Sequence changes in a minibinder against a nuclear transport factor 2 family protein

The target is a nuclear transport factor 2 family protein from Flavobacterium.

Target sequence: MNPHEQLIEEFYAAFSAHEAETMASCYHPEIAFSDPAFGTLHGKDASDMWRMLLHRSKGKLHIEFSDIKADQQCGSAKWIARYEFSKTGRQVTNEVTANFVFKDGLIIGHKDDFDFGKWASQAFGFTGWLIGNTAFFKNKVRNQALASLKHWQNQNSTP

Starting binder sequence: MYLVPDPDPESAKPNALFSLDLKKYTLQVILALLQAAPGSKRIDYLIRRTKQRIKDVDRQIKIVEAL

Here is the predicted structure of the unmutated complex.
């Protein structure tokens, strides 16, 4: 396993162990992270999103990962999150494909892709099945996710 | 990705508006589907009920916005 593959392994091992600071240590200070819910987050905002996620999951988030591949410039992995969606109490299994870009031995780019409509159907049931792929639903989720991150940062983050 | 509602009391208003906005939009989509369906006494009843539920959600949104 080359150093970039080892870095991805460290990131997901930390994620599975609920070790947010170890995850953050894998990121370059100029990290750009993106996923369908948050859009793009830069720098400390990206690390804070993982801190917030793990703090609020209360140890009930189960992570599996596989298919780690990387070269000198780019990498990829697959991961699965299993959890109860706290707003509805519904069980979610979310299958994610991750892509990475490296600089100075750290992750400087991280893009997560998953089927947003499938996630919405699992998390929100009938509502998610009906409206989950609409721009309306996607925008509402994004705005709430970003507002929640900002609020968490005002209460919990250090400089 | 995992979305968890913020439990802080200052987030109660945006959390409630999020849920009400989703409920309203869902009811509007249901209403549009019912209005496109072949007419019947049952469809007419469901249209009236759905319109009333939208009005109730609008009232709830106005109450929450005033907080």
């Amino acid at each position: 396993m080359n150093p970039h593959e080892q870095l991805i392994e460290e990131f997901y091992a930390a994620f599975s162990a609920h070790e947010a600071e170890t995850m953050a240590s894998c990121y370059h200070p100029e990290i750009a992270f993106s996923d369908p819910a948050f859009g793009t987050l830069h720098g400390k905002d990206a690390s804070d999103m993982w801190r917030m996620l793990l703090h609020r999951s209360k140890g009930k988030l189960h992570i599996e990962f596989s298919d780690i591949k990387a070269d000198q410039q780019c990498g990829s992995a697959k991961w699965i999150a299993r959890y109860e969606f706290s707003k509805t109490g519904r069980q979610v299994t979310n299958e994610v494909t991750a892509n990475f870009v490296f600089k100075d031995g750290l992750i400087i780019g991280h893009k997560d892709d998953f089927d947003f409509g499938k996630w919405a159907s699992q998390a929100f049931g009938f509502t998610g099945w009906l409206i989950g792929n609409t721009a309306f639903f996607k925008n509402k989720v994004r705005n709430q996710a970003l507002a929640s991150l900002k609020h968490w940062q005002n209460q919990n983050s250090t400089p | 990705m995992y979305l968890v509602p913020d439990p802080d009391p200052e987030s109660a208003k945006p959390n409630a508006l999020f849920s009400l906005d989703l409920k309203k939009y869902t009811l509007q989509v249901i209403l549009a589907l019912l209005q496109a369906a072949p007419g019947s006494k049952r469809i007419d009843y469901l249209i009236r009920r759905t319109k009333q539920r939208i009005k109730d959600v609008d009232r709830q949104i106005k109450i929450v916005e005033a907080l």

All structures and binding outcomes described here are computed predictions, not measurements.

Is Y2W/S19D an upgrade over the starting binder?

Prediction: Yes, it is an upgrade, and this mutant becomes the incumbent, the best design so far. In the binder's N-terminal loop, Tyr2 lies against target Leu53, Ser57 and Tyr83, whereas the larger Trp2 meets Phe85, Lys87, Gln144 and Ala145. In helix 1, Asp19 forms a salt bridge with target Lys87, which serine only grazes. Either change could account for the gain.

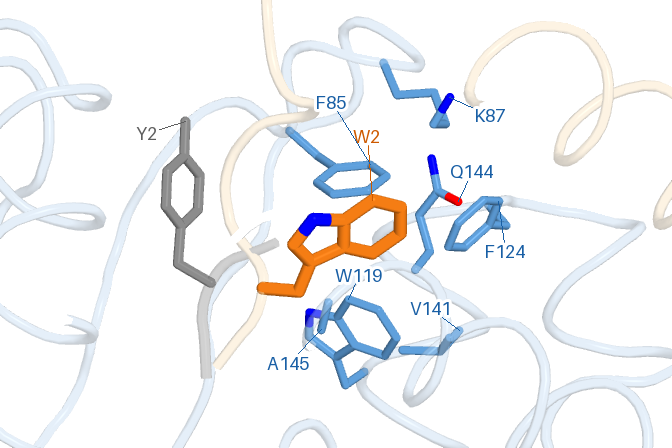
Y2W near target Phe85, Lys87, Gln144 and Ala145, with the old side chain gray, the new one orange and target residues blue. These views use one predicted model apiece and draw its polar contacts as dashes; the text follows the consensus of the predictions, so the two can differ.

Does F18H/T26V weaken or strengthen association with the target?

Prediction: It weakens it greatly, leaving no reliable bound arrangement. Phe18, in helix 1, nestles among target Lys87, Phe124, Lys140, Val141 and Gln144, while Thr26 makes only glancing contact. A smaller, more polar histidine probably suits that partly hydrophobic site poorly, although T26V may contribute.

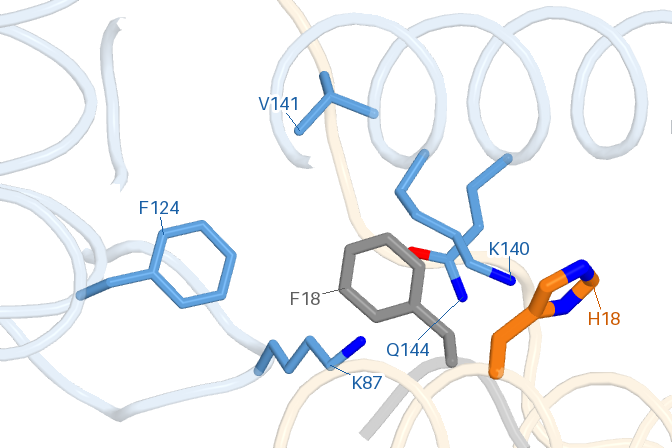
F18H beside target Phe124, Lys140, Val141 and Gln144.

If D6L/D21L were the only difference from the incumbent, would binding remain the same?

Prediction: No, it would decrease sharply. The binder's loop residue Asp6 forms a salt bridge with target Arg56, and its helical Asp21 does so with target Lys140. Leucine cannot pair with a charge, and both replacements merely skim the surface, so lost electrostatic attraction is a likely cause.

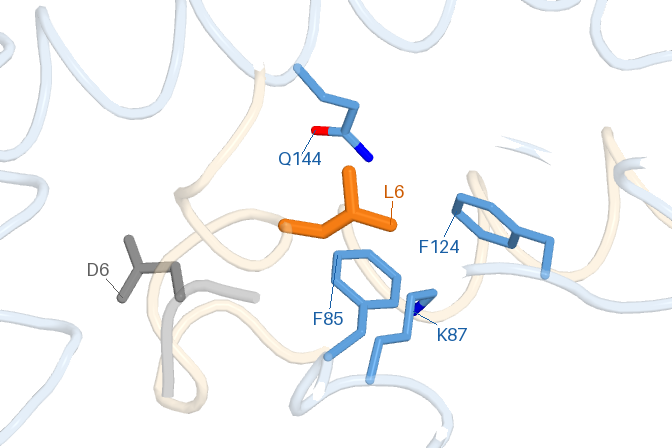
D6L, with the old binder overlaid on the new pose, near target Phe85, Lys87 and Gln144.

If L22D/T26I were made, would binding suffer?

Prediction: Yes, severely, and the binder can no longer be placed with confidence. Leu22, in helix 1, rests against target Phe124, Phe137 and Lys140. Burying a carboxylate beside those aromatic rings is probably costly, though its effect cannot be separated from that of the bulkier Ile26.

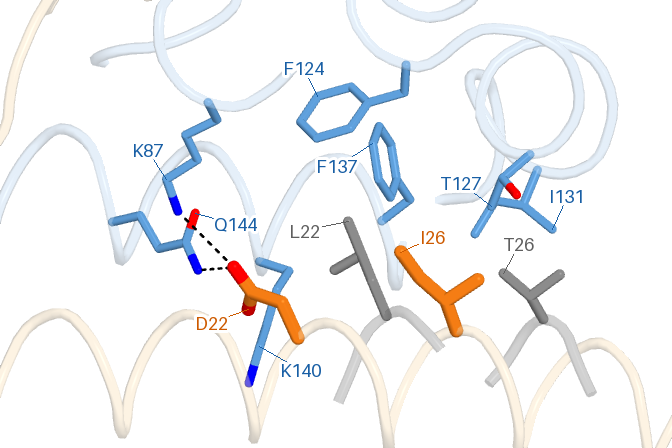
L22D/T26I near target Phe124, Thr127, Ile131 and Phe137.

Is D8E/F18R an upgrade over the incumbent?

Prediction: No, it is a large downgrade, with no dependable pose. The binder's loop residue Asp8 touches target His151 and hydrogen-bonds to Gln155, and glutamate at least preserves its charge. F18R is the likelier culprit, since it trades a hydrophobic ring for a positive charge near target Lys87 and Lys140.

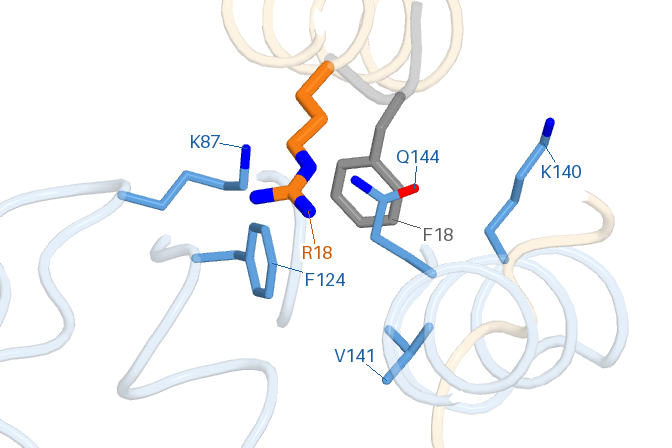
F18R overlaid on the earlier pose, near target Lys87, Phe124 and Lys140.

Does Y25L/V29M weaken or strengthen the association?

Prediction: It weakens it greatly. In helix 1, Tyr25 covers target Ile131, Thr134 and Phe136, and Leu25 gives up Thr134. Met29 keeps valine's contact with target Leu130 and adds Ile131 and Thr134, while binder Leu22 loses target Lys140. These modest shifts do not readily explain so large a drop.

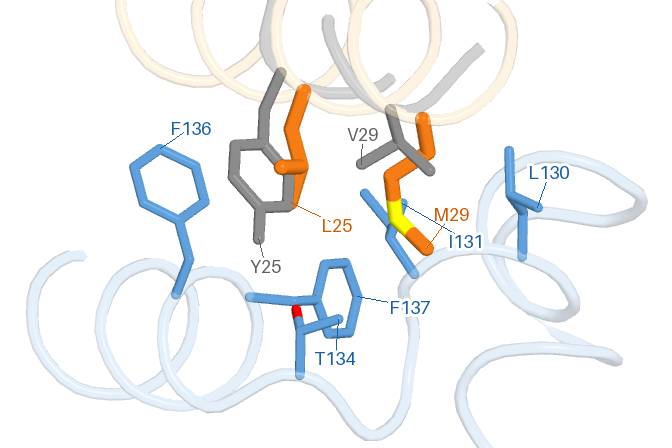
Y25L/V29M beside target Leu130, Ile131, Thr134 and Phe136.

With L3F/L22V as the only difference, would binding remain the same?

Prediction: Yes, roughly. The binder's loop residue Leu3 sits against target Leu53, Leu61 and Tyr83, whereas Phe3 only brushes Phe85. The shorter Val22 retains target Phe137 but not Phe124 or Lys140. The contacts do not show why these losses are tolerated, and neither change is kept.

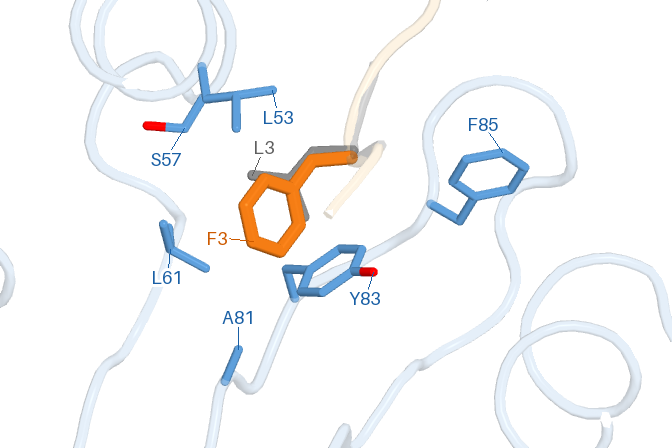
L3F near target Leu53, Leu61, Tyr83 and Phe85.

If D8H/L22V were made, would binding suffer?

Prediction: No, it would hold about steady, and the incumbent stays. His8 preserves aspartate's contact with target His151 and hydrogen bond to Gln155, suggesting that a negative charge is dispensable here. Binder Asp6 and Glu10 gain hydrogen bonds to target His151, while Val22 again reaches only Phe137.

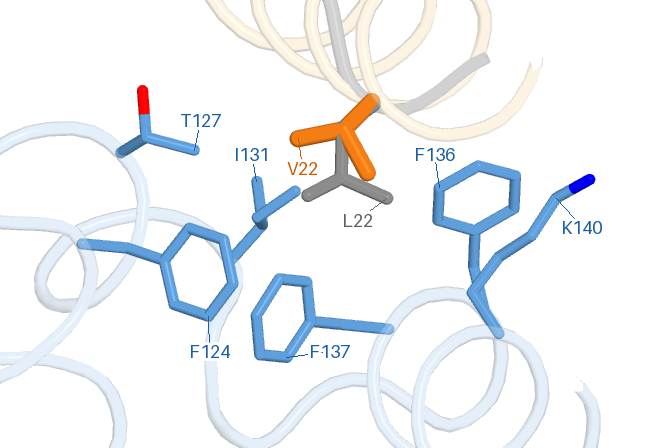
L22V beside target Phe124, Phe137 and Lys140.

Is P5A an upgrade over the incumbent?

Prediction: No, it is a sideways move and is not kept. The binder's loop residue Pro5 leans on target Lys87. With alanine that contact disappears, as does binder Pro7's with target Arg56, but the backbones of Ala5 and Leu3 hydrogen-bond to target Ser86. The gains and losses may cancel.

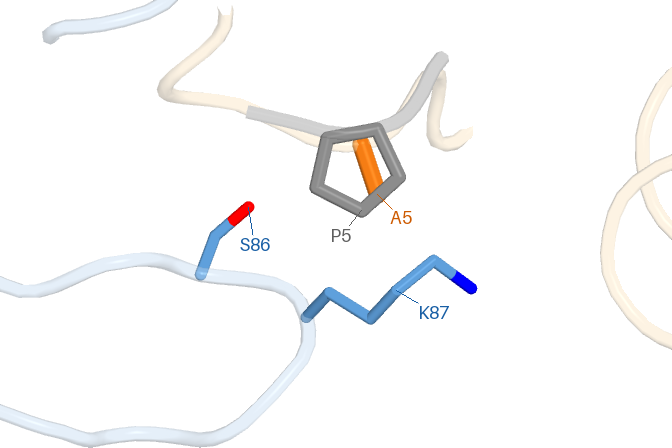
P5A beside target Ser86 and Lys87.

Does S11M/L22V weaken or strengthen the association?

Prediction: It strengthens it, and both changes enter the incumbent. Early in helix 1, Ser11 scarcely reaches target His151, whereas the longer, nonpolar Met11 lies against both Ala147 and His151. Val22 keeps only target Phe137. Since the earlier mutants containing L22V are about neutral, methionine is a plausible source of the gain, but it is not tested alone.

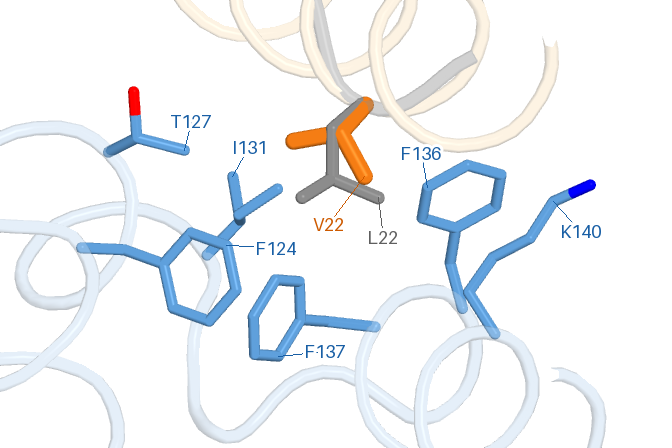
L22V with target Phe124, Ile131, Phe137 and Lys140.

If M11F/Y25R were the only difference from this incumbent, would binding remain the same?

Prediction: Yes, about the same, so neither change is adopted. Phe11 keeps methionine's partners and adds target Ser148. Arg25 loses target Thr134 but still meets Ile131 and Phe136, perhaps through its long aliphatic stem. Both changes may be harmless, or one may offset the other.

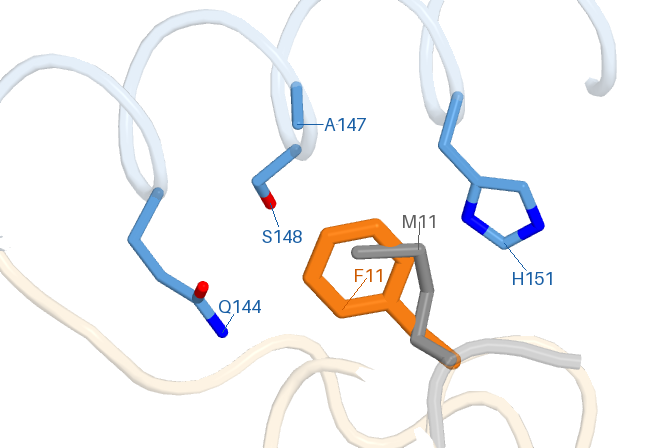
M11F beside target Ala147, Ser148 and His151.

If P14S/Y25W were made, would binding suffer?

Prediction: Yes, badly. Ser14 hydrogen-bonds to target Gln144, which proline hardly reaches, while Trp25 keeps target Ile131 and Phe136 but loses Thr134. The Arg25 mutant tolerates that same loss, so the contacts alone do not explain the drop. Tryptophan's bulk or the removal of a rigid proline from helix 1 could matter.

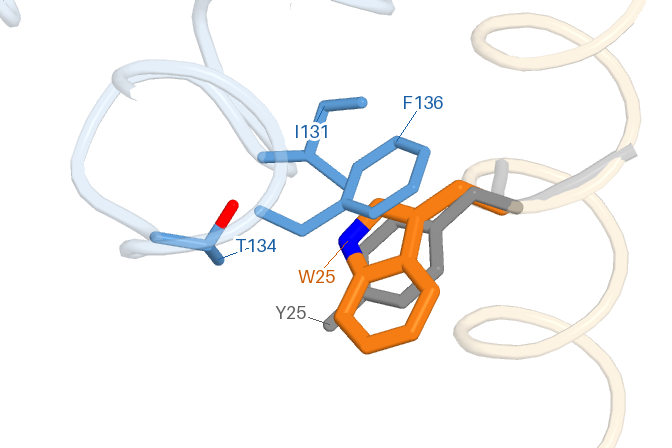
Y25W beside target Ile131, Thr134 and Phe136.

Is V4G an upgrade over the incumbent?

Prediction: Yes, it is an upgrade and is carried forward. The binder's Val4 rests against target Arg56, whereas Gly4 hydrogen-bonds to it through the backbone. Binder Trp2 gains a backbone hydrogen bond to target Tyr83, and Leu3 trades target Leu61 for Arg56 and Ser57. Glycine's flexibility probably lets the loop settle better, outweighing the loss of Asp6's salt bridge to target Arg56 and Phe18's contact with target Lys87.

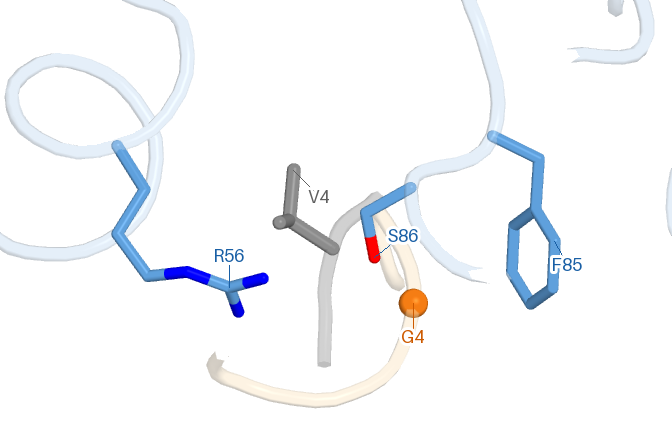
V4G near target Arg56, Phe85 and Ser86.

Does R42V/Q60E weaken or strengthen the association?

Prediction: It does neither appreciably, and the incumbent stands. Both positions lie in the binder's helix 2 and make no lasting contact with the target before or after, which probably explains why altering their charges matters little.

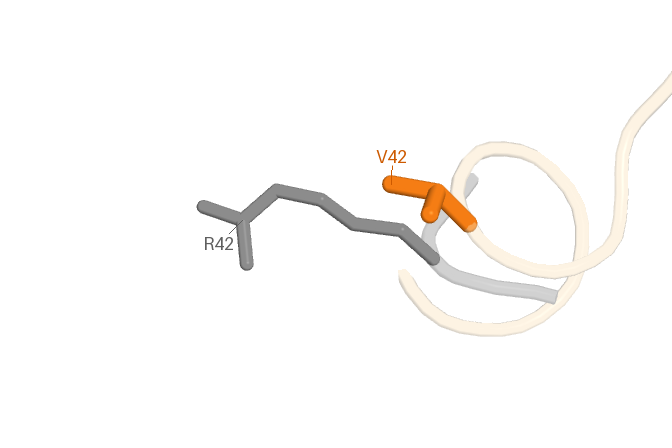
R42V, with no target residue near enough to be drawn.

With P5A/V22I as the only difference, would binding remain the same?

Prediction: Yes, nearly, and the mutant is set aside. Ala5 keeps proline's links to target Ser86 and Lys87 but drops Arg56 and Phe85. The larger Ile22 adds target Lys140 to Phe137. Binder Leu3 and Gly4 also release target Arg56 as Asp6 regains its salt bridge, apparently an even exchange.

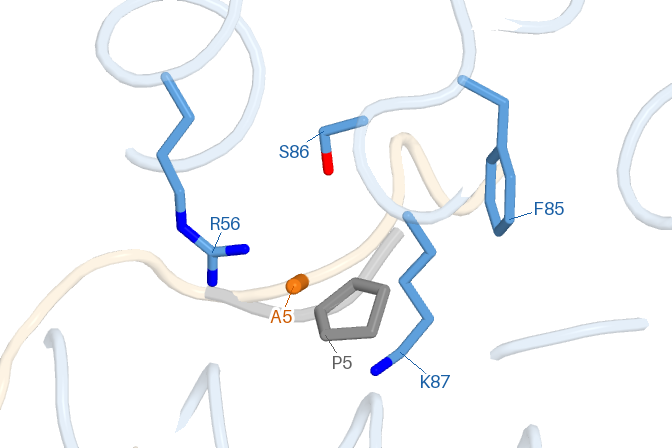
P5A near target Arg56, Phe85, Ser86 and Lys87.

If L33N were made, would binding suffer?

Prediction: No, it would hold about steady, and the incumbent is retained. Leucine and asparagine alike only graze target Leu130 from helix 1, so polarity at this edge of the interface seems unimportant.

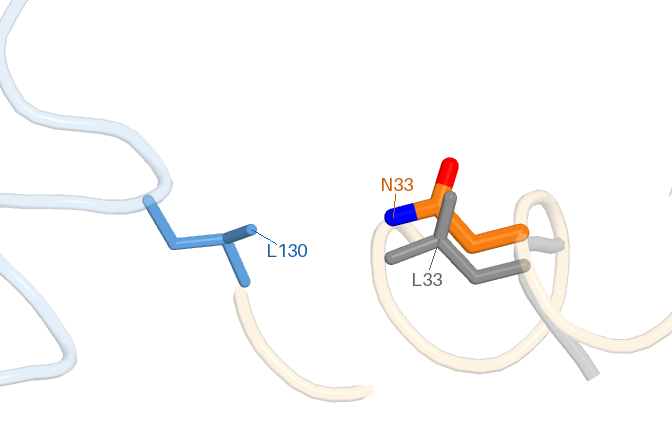
L33N beside target Leu130.

The best design overall carries Y2W/V4G/S11M/S19D/L22V and is predicted to bind far better than the start, with a confidently modelled interface.

Final binder sequence: MWLGPDPDPEMAKPNALFDLDVKKYTLQVILALLQAAPGSKRIDYLIRRTKQRIKDVDRQIKIVEAL

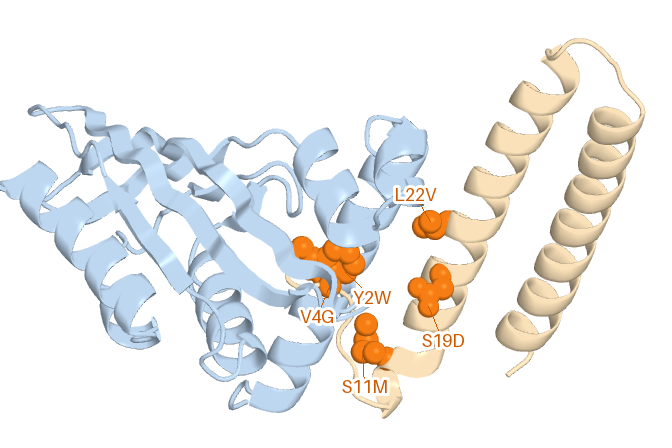
The final complex, with the target pale blue, the binder pale orange and side chains that differ from the start as orange spheres.

The predictions favor a binder that grips this target with its N-terminal loop and helix 1. In the loop, they favor hydrophobic Met1 and Leu3 near target Leu53 and Tyr83, a large aromatic Trp2 against target Phe85 and Trp119, and a flexible Gly4. Along the helix, they favor a sizeable nonpolar residue at 11 beside target Ala147 and His151, phenylalanine at 18, and leucine, valine or isoleucine at 22 against target Phe137. Tyr25 and Val29 are the safest choices for the target patch around Ile131.

Around this core, the predictions favor aspartates at binder positions 6, 19 and 21, facing target Arg56, Lys87 and Lys140, while positions 5, 8, 33, 42 and 60 appear tolerant. Judging from paired changes, they disfavor polar or charged residues at 18, an acid at 22, leucines in place of Asp6 and Asp21, and the combinations Y25L/V29M and P14S/Y25W.